Biochemist: The target is the ferredoxin subunit of a non-heme iron oxygenase from Pseudomonadota.

Target sequence: MCGNAGWHRAATLDQVTEDEPLALQVGERRIALFRVGEEIFATDDVCTHAFALLSDGLQEGCVIECPLHNARFEVRTGRALSSPAERDLDTFPVRVAGEAIEILLPA

Starting minibinder: SEEKIKEEIKRIIKEIKNEGLITALRLENGKIIMSEERAKEEFSPWVRMEIERIGKGKTLDEFTLEELEDLLSLLSYQKRRKELKLRKAQ

Co-folded model of the target and the binder:
Amino acid sequence: MCGNAGWHRAATLDQVTEDEPLALQVGERRIALFRVGEEIFATDDVCTHAFALLSDGLQEGCVIECPLHNARFEVRTGRALSSPAERDLDTFPVRVAGEAIEILLPA
Amino acid sequence: SEEKIKEEIKRIIKEIKNEGLITALRLENGKIIMSEERAKEEFSPWVRMEIERIGKGKTLDEFTLEELEDLLSLLSYQKRRKELKLRKAQ
């Protein structure tokens, strides 16, 4: 898994709900999946300010708030929206094939 | 202030237990005690690890300000997430 660029089967649609982000680990990567309406988005799960998992934070619409220092990020783009975050999250392309959610990971 | 944050932490732990939202935590002699079995049901692995890391072997009076702020934030978010789940379950 690690070191292979390409589409990886990450989860199923029923595992991600509108207000409950899903934490995944693919090799060494911690990835969060978010649902906004009918769409699924993937970002790094680790907050860029400090080690905390965004999947354990509070999602309101397209905004995820970090559970330790209240840094806010836009889930569709990874954009940092508020201090103390100074760096955007990495994002990953997502596609849905049937009930499967796949994410595109770099090597 | 540190004292205000400590009071809020104590209040939240009591509230979440009284409301049945989170039963894995209690205070004993100023220490946070976590039931392993209930914590497995109520918290993600990362949240369990973080609560344990912050609170292990210490009373609230021994926490740094940063540790107090981190714990308060973490507990507040866990309480809110449980409240949202309860309202959705109607």

All structures and effects on binding here are computed predictions, not measurements.

How does S73L in the binder affect binding?

Structural biologist: Unfavourably: predicted binding suffers. Ser73, on the binder's fourth helix, rests against target Leu68 and hydrogen-bonds to the backbone of Pro67 and Leu68. With leucine, the binder cannot be placed reliably, possibly because this side chain has no way to make such bonds.

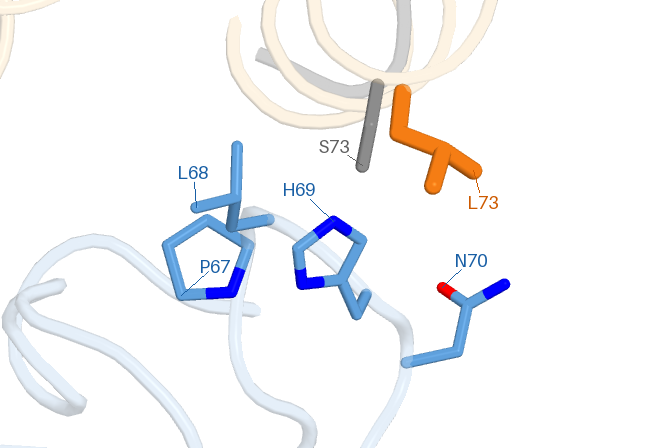
S73L beside target Pro67, Leu68, His69 and Asn70, with the old side chain gray, the new one orange and target residues blue. Here and below, any dashes link polar atoms that lie close in one sampled model; some don't hold up in repeat predictions, and the text doesn't count them.

Biochemist: Is the S73D variant worth pursuing?

Structural biologist: No, it is predicted to bind worse, and its docking is uncertain. Aspartate is polar, but it cannot donate a hydrogen bond to a backbone carbonyl as serine can, which may be the difficulty.

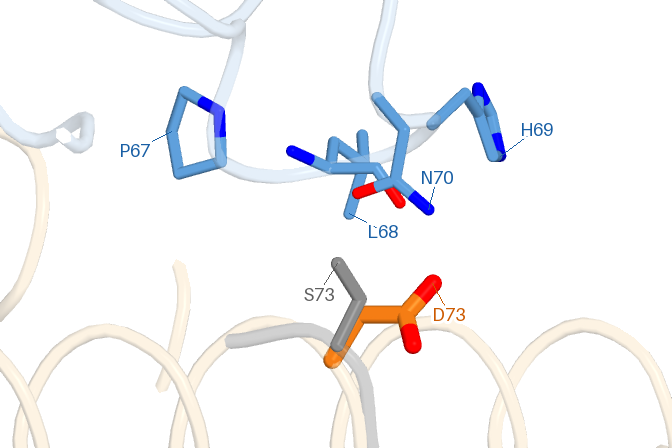
S73D beside target Pro67, Leu68, His69 and Asn70.

Biochemist: I'm thinking about Y77W. Worth it?

Structural biologist: Probably not; binding is predicted to fall. Binder Tyr77, also on the fourth helix, lies against target Gly57, Leu58, Glu65 and Pro67, and hydrogen-bonds to Glu65 and Asn70. Tryptophan yields no dependable complex, perhaps because its larger, rigid ring system fits this patch poorly.

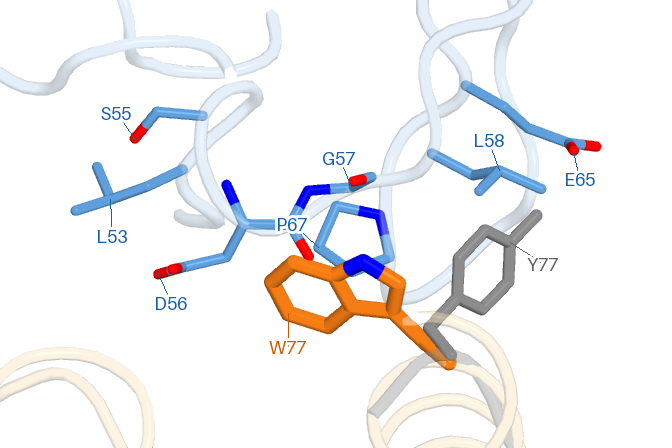
Y77W laid onto the earlier design's pose, near target Gly57, Leu58, Glu65 and Pro67.

Biochemist: What is the effect of Q78R?

Structural biologist: Binding is expected to suffer. Gln78, next along that helix, only grazes target Asp56. Arginine might seem a natural partner for that acid, yet the variant has no clear binding position. So faint an original contact does not explain the loss.

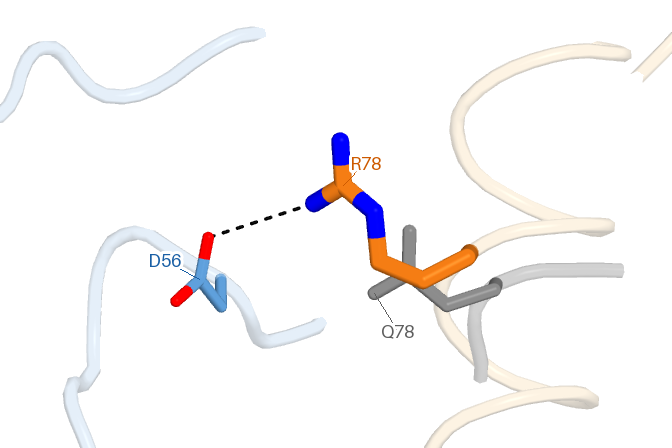
Q78R with target Asp56.

Biochemist: Is W46Y worth following up?

Structural biologist: No, it binds worse in the prediction. Trp46, on the binder's third helix, nestles against target Phe51, Ala52, Leu53, Asp56 and Pro67. Tyrosine leaves the placement in doubt, which suggests that a smaller, more polar ring covers this largely hydrophobic surface inadequately.

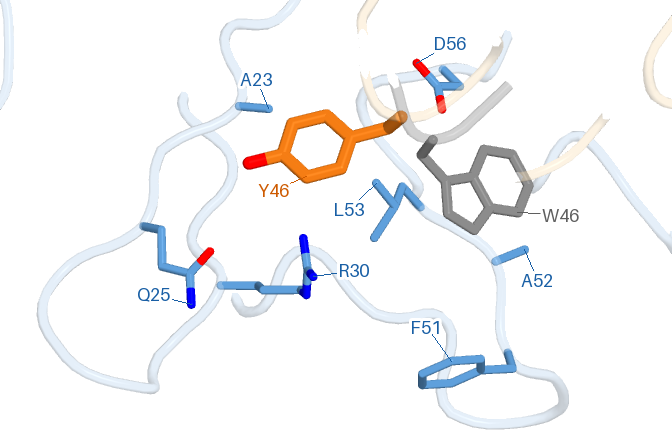
W46Y near target Phe51, Ala52, Leu53 and Asp56.

Biochemist: Would L84R be worthwhile?

Structural biologist: Probably, yes. A gain in binding is predicted. Leu84, toward the end of the binder's fourth helix, scarcely reaches target Leu58. Arginine lies against target Asp19, forms salt bridges with Asp19 and Glu60, and hydrogen-bonds to the backbone of Gln59. A long, positive side chain appears to suit this acidic region. This variant becomes the template, the design on which further substitutions are made.

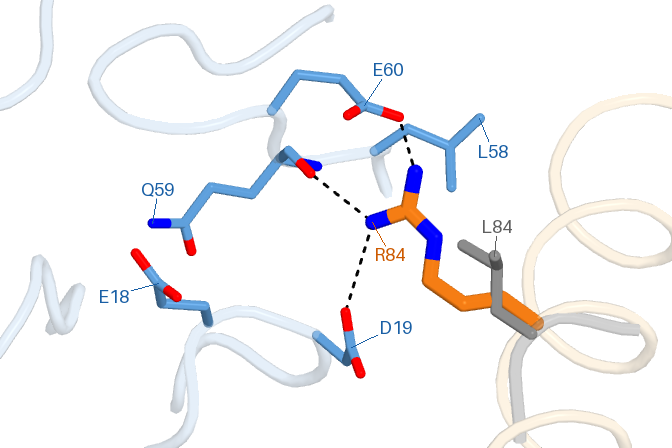
L84R among target Asp19, Leu58, Gln59 and Glu60.

Biochemist: Characterise the effect of D70L on that template.

Structural biologist: Very unfavourable: predicted binding drops sharply. Asp70, early in the binder's fourth helix, touches target Leu68 and hydrogen-bonds to His69. With leucine, no trustworthy complex emerges. It could in principle keep the nonpolar contact, so the missing hydrogen bond or charge is the likelier cause.

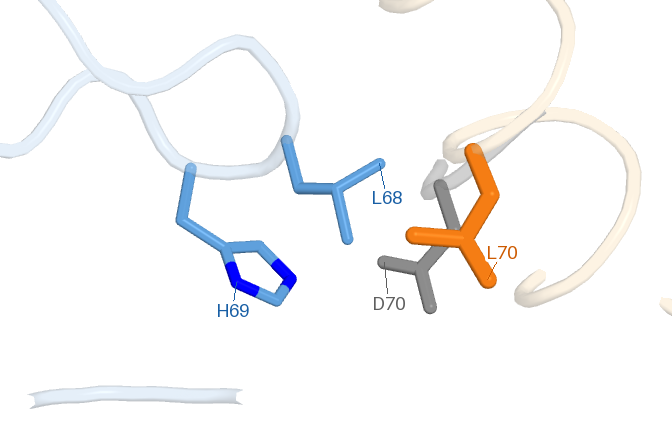
D70L beside target Leu68 and His69.

Biochemist: Is the R81H variant worth pursuing?

Structural biologist: No, it is predicted to bind far worse. From the fourth helix, binder Arg81 leans on target Asp56 and hydrogen-bonds to the backbone of Ser55 and Gly57. The histidine variant has no settled placement. Being shorter and mostly uncharged, histidine probably cannot serve those backbone carbonyls.

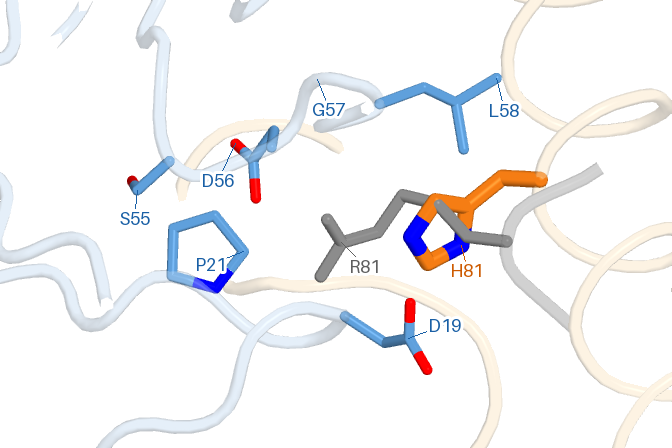
R81H near target Ser55, Asp56, Gly57 and Leu58.

Biochemist: What about Y77R? Worth it?

Structural biologist: Probably not; weaker binding is expected. Arginine keeps tyrosine's contact with target Pro67 and its hydrogen bond to Asn70, and makes a salt bridge with Glu65 and a bond to the Cys66 backbone. However, it no longer covers target Gly57 and Leu58. Binder Gln78 and Arg81 gain polar contacts with target Asp56, while Arg81 loses its bond to target Gly57. The added polar contacts seem not to repay the lost packing.

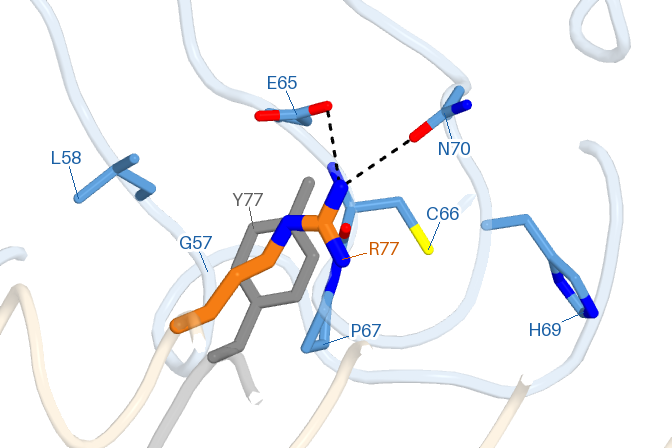
Y77R among target Gly57, Leu58, Glu65, Cys66, Pro67 and Asn70.

Biochemist: How does D70G affect binding?

Structural biologist: Modelled binding suffers badly, and the binder's position becomes uncertain. Glycine removes the side chain that meets target Leu68 and His69, and may also loosen the helix. Like leucine, it cannot replace the hydrogen bond to His69, which points to that bond as important.

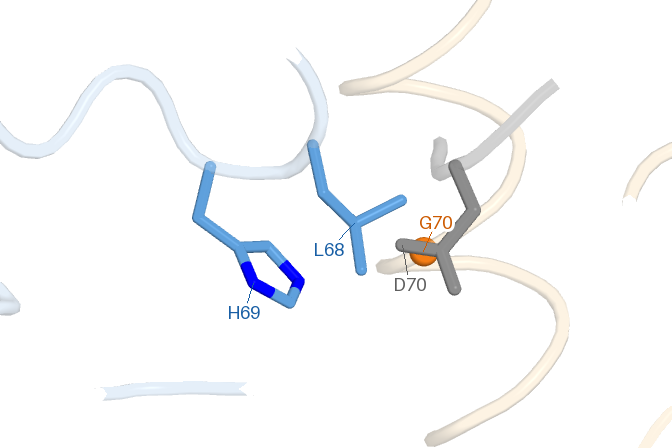
D70G beside target Leu68 and His69.

Biochemist: Does L74P merit a closer look?

Structural biologist: No, it is expected to bind far worse. Binder Leu74 only brushes target Pro67 and Leu68, yet proline leaves no credible docking. Proline lacks the backbone hydrogen that a helix needs, so it probably distorts the fourth helix, which carries most of the contacting residues.

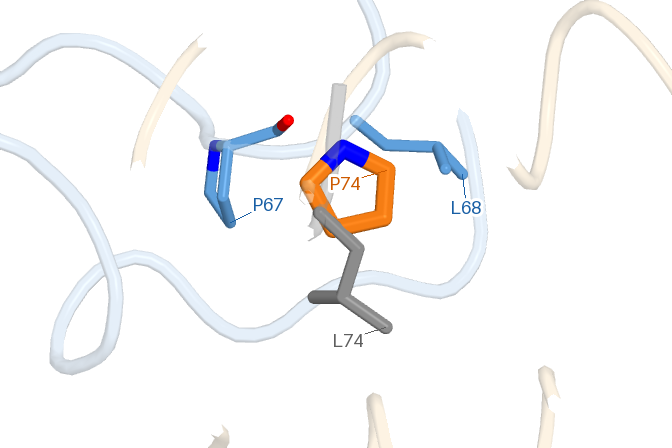
L74P with target Pro67 and Leu68.

Biochemist: I'm considering R81K. Is it worth it?

Structural biologist: Probably, yes; binding is predicted to rise. Lysine preserves arginine's bonds to the backbone of target Ser55 and Gly57 and its contact with Asp56. Elsewhere, binder Lys88 gains a bond to the backbone of target Glu18, while binder Tyr77 loses its packing against target Asn70 and binder Lys85 parts from target Glu20. These shifts do not clearly explain the gain. R81K joins L84R in the template.

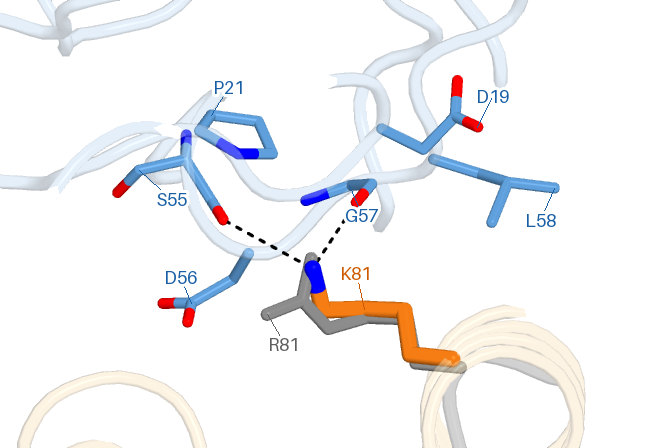
R81K near target Ser55, Asp56, Gly57 and Leu58.

Biochemist: What does S73D do on this template?

Structural biologist: Predicted binding suffers greatly. Here binder Ser73 hydrogen-bonds to the backbone of target Pro67, and aspartate again leaves the complex unresolved. A loss on both templates suggests that negative charge is unwelcome beside this stretch of backbone.

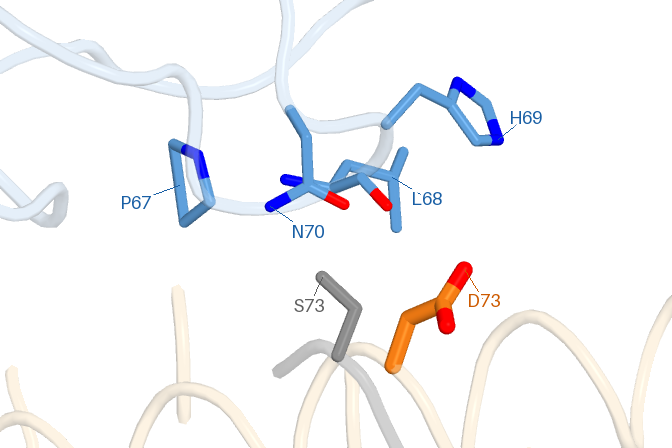
S73D near target Pro67, Leu68, His69 and Asn70.

Biochemist: Is the Y77M variant worth pursuing?

Structural biologist: Yes, it is predicted to bind better. Methionine gives up tyrosine's hydrogen bonds to target Glu65 and Asn70 but still fits against Gly57, Leu58, Glu65 and Pro67. Binder Arg80 gains a salt bridge with target Glu65, although binder Asp70 loses touch with target Leu68, and binder Lys88 with target Glu18. Taken with tryptophan and arginine, this suggests that well-fitted nonpolar contact matters more here than hydrogen bonding. The template now includes Y77M.

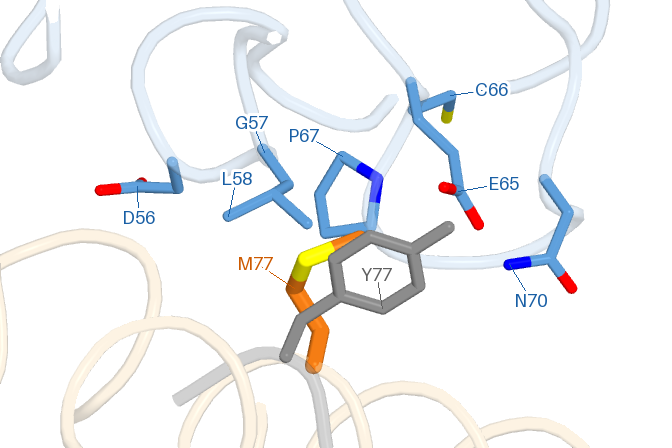
Y77M among target Gly57, Leu58, Glu65, Pro67 and Asn70.

Biochemist: Would R84T be worth making?

Structural biologist: Probably not; a fall in binding is predicted. In this template, binder Arg84 lies along target Asp19 and Leu58, forms a salt bridge with Asp19, and bonds to the backbone of Asp19 and Gln59. Threonine hardly reaches Asp19 or Leu58, and binder Ser73 loses its bond to target Pro67. Like leucine, threonine presumably lacks the necessary length and charge.

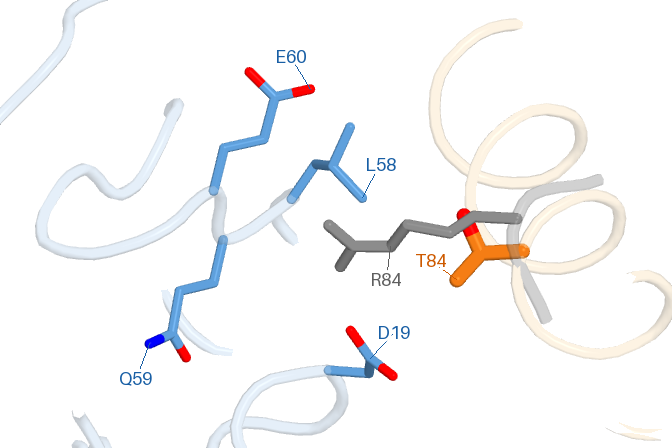
R84T with target Asp19, Leu58, Gln59 and Glu60.

Biochemist: Characterise the effect of V47H.

Structural biologist: Strongly unfavourable: computed binding is far poorer. Val47, on the binder's third helix, sits against target Asp56, and histidine does too. But binder Lys81 trades its packing against target Asp56 and its bond to Gly57 for a bond to the Asp56 backbone, and binder Ser73 loses its bond to target Pro67. Binder Asp70 and Arg80 pick up contacts with target Leu68 and Leu58, respectively. The bulkier ring may nudge the interface out of alignment.

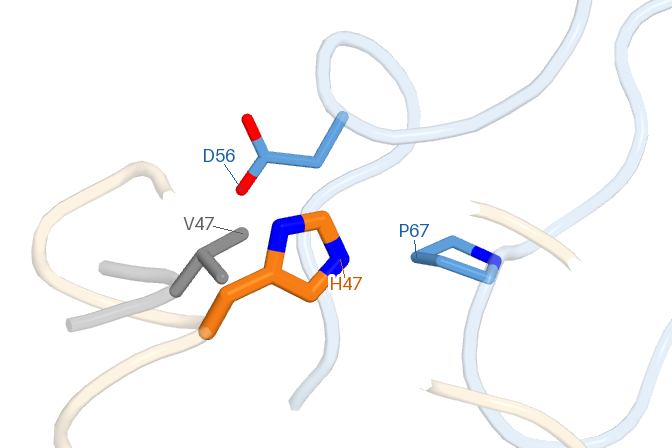
V47H beside target Asp56 and Pro67.

Biochemist: Is S73Y worth taking further?

Structural biologist: Not for binding, which is predicted to stay about the same. Serine's bonds to the backbone of target Pro67 and Leu68 disappear, but tyrosine stretches along Pro67 through Asn70 and hydrogen-bonds to Glu65 and the backbone of His69 and Asn70. Target Leu68 exchanges contact with binder Leu74 for Asp70, and binder Arg80 meets target Leu58. So there is room for bulk, and replacement hydrogen bonds may be what sets tyrosine apart from leucine and aspartate. The template keeps serine.

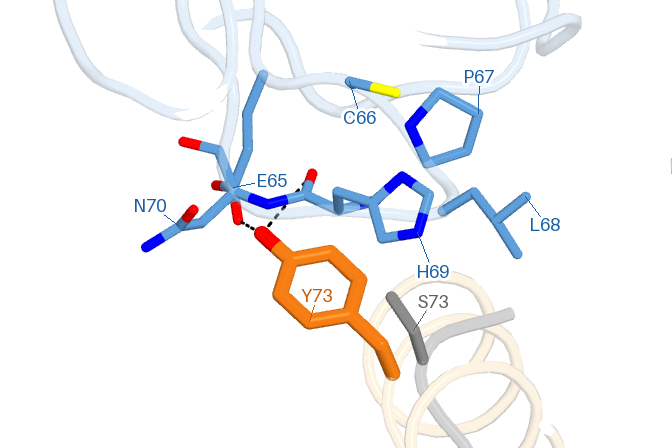
S73Y alongside target Glu65, Pro67, Leu68, His69 and Asn70.

Biochemist: I'm thinking about R80Y. Worth it?

Structural biologist: Probably not; binding is expected to weaken. Binder Arg80, on the fourth helix, forms a salt bridge with target Glu65, whereas tyrosine settles against Leu58. Binder Lys81 also swaps its packing against target Asp56 for a backbone hydrogen bond. The charge pair seems more valuable than the added nonpolar contact.

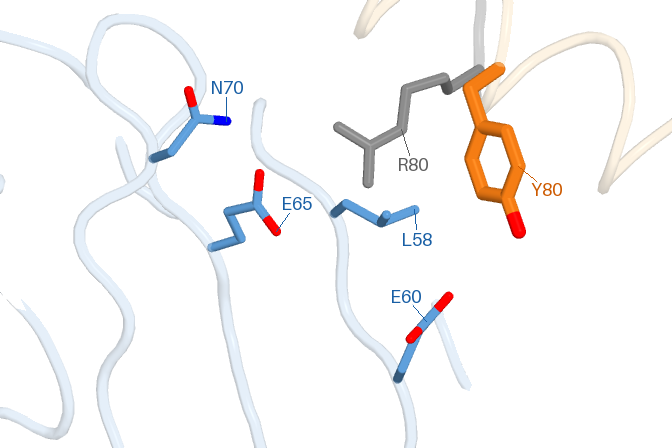
R80Y near target Leu58, Glu60, Glu65 and Asn70.

Biochemist: How does K81E affect binding?

Structural biologist: Predicted binding suffers severely. Binder Lys81 rests against target Asp56 and Gly57 and bonds to the Gly57 backbone, while the glutamate variant cannot be positioned with any certainty. Glutamate cannot donate that bond and is probably repelled by Asp56.

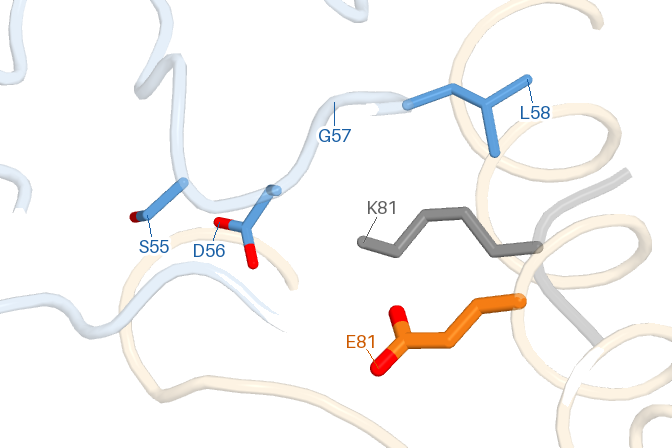
K81E laid onto the earlier design's pose, near target Ser55, Asp56, Gly57 and Leu58.

Biochemist: Which design comes out best overall?

Structural biologist: The one carrying Y77M+R81K+L84R. Its predicted binding is far better than that of the starting design, and its interface is modelled with confidence.

Its sequence: SEEKIKEEIKRIIKEIKNEGLITALRLENGKIIMSEERAKEEFSPWVRMEIERIGKGKTLDEFTLEELEDLLSLLSMQKRKKERKLRKAQ

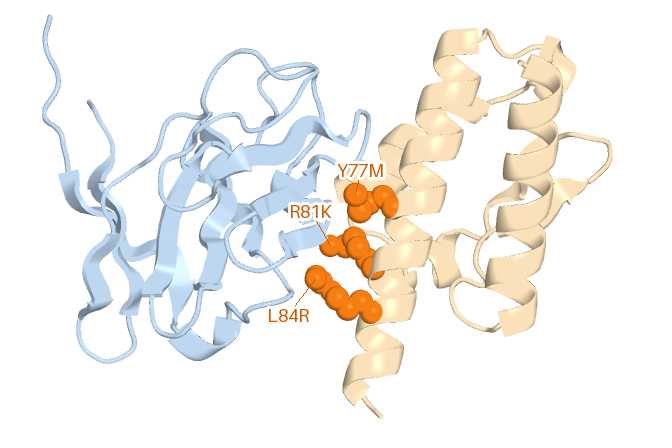
The whole final complex, with the target pale blue, the binder pale orange and the Y77M+R81K+L84R side chains as orange spheres.

Biochemist: So what does this target want from a binder?

Structural biologist: The predictions favor a nonpolar centre bordered by hydrogen bonds and positive charge. On the binder's third helix, that means tryptophan at 46 for the surface around target Phe51, Leu53 and Pro67, with a compact valine at 47. On the fourth, flexible methionine at 77 suits the patch around target Leu58 and Pro67 better than tyrosine, tryptophan or arginine.

Along the target loop from Pro67 to His69, they favor aspartate at binder position 70 and a hydroxyl-bearing residue at 73, either serine or tyrosine. Facing the target's acids and backbone carbonyls, they favor long, positive side chains: binder Arg80 for target Glu65, binder Lys81 for target Asp56 and Gly57, and binder Arg84 for target Asp19. Binder Ser44, Lys85 and Lys88 also meet target Asp56, Glu20 and Asp19, respectively, though no variant tests them.

The predictions argue against negative charge at 73 or 81, leucine at 73, histidine at 47 or 81, a smaller ring at 46, losing the aspartate at 70, and proline within the fourth helix. Positive charge also has to be well placed, since arginine at 77 or 78 lowers predicted binding even against this acidic surface.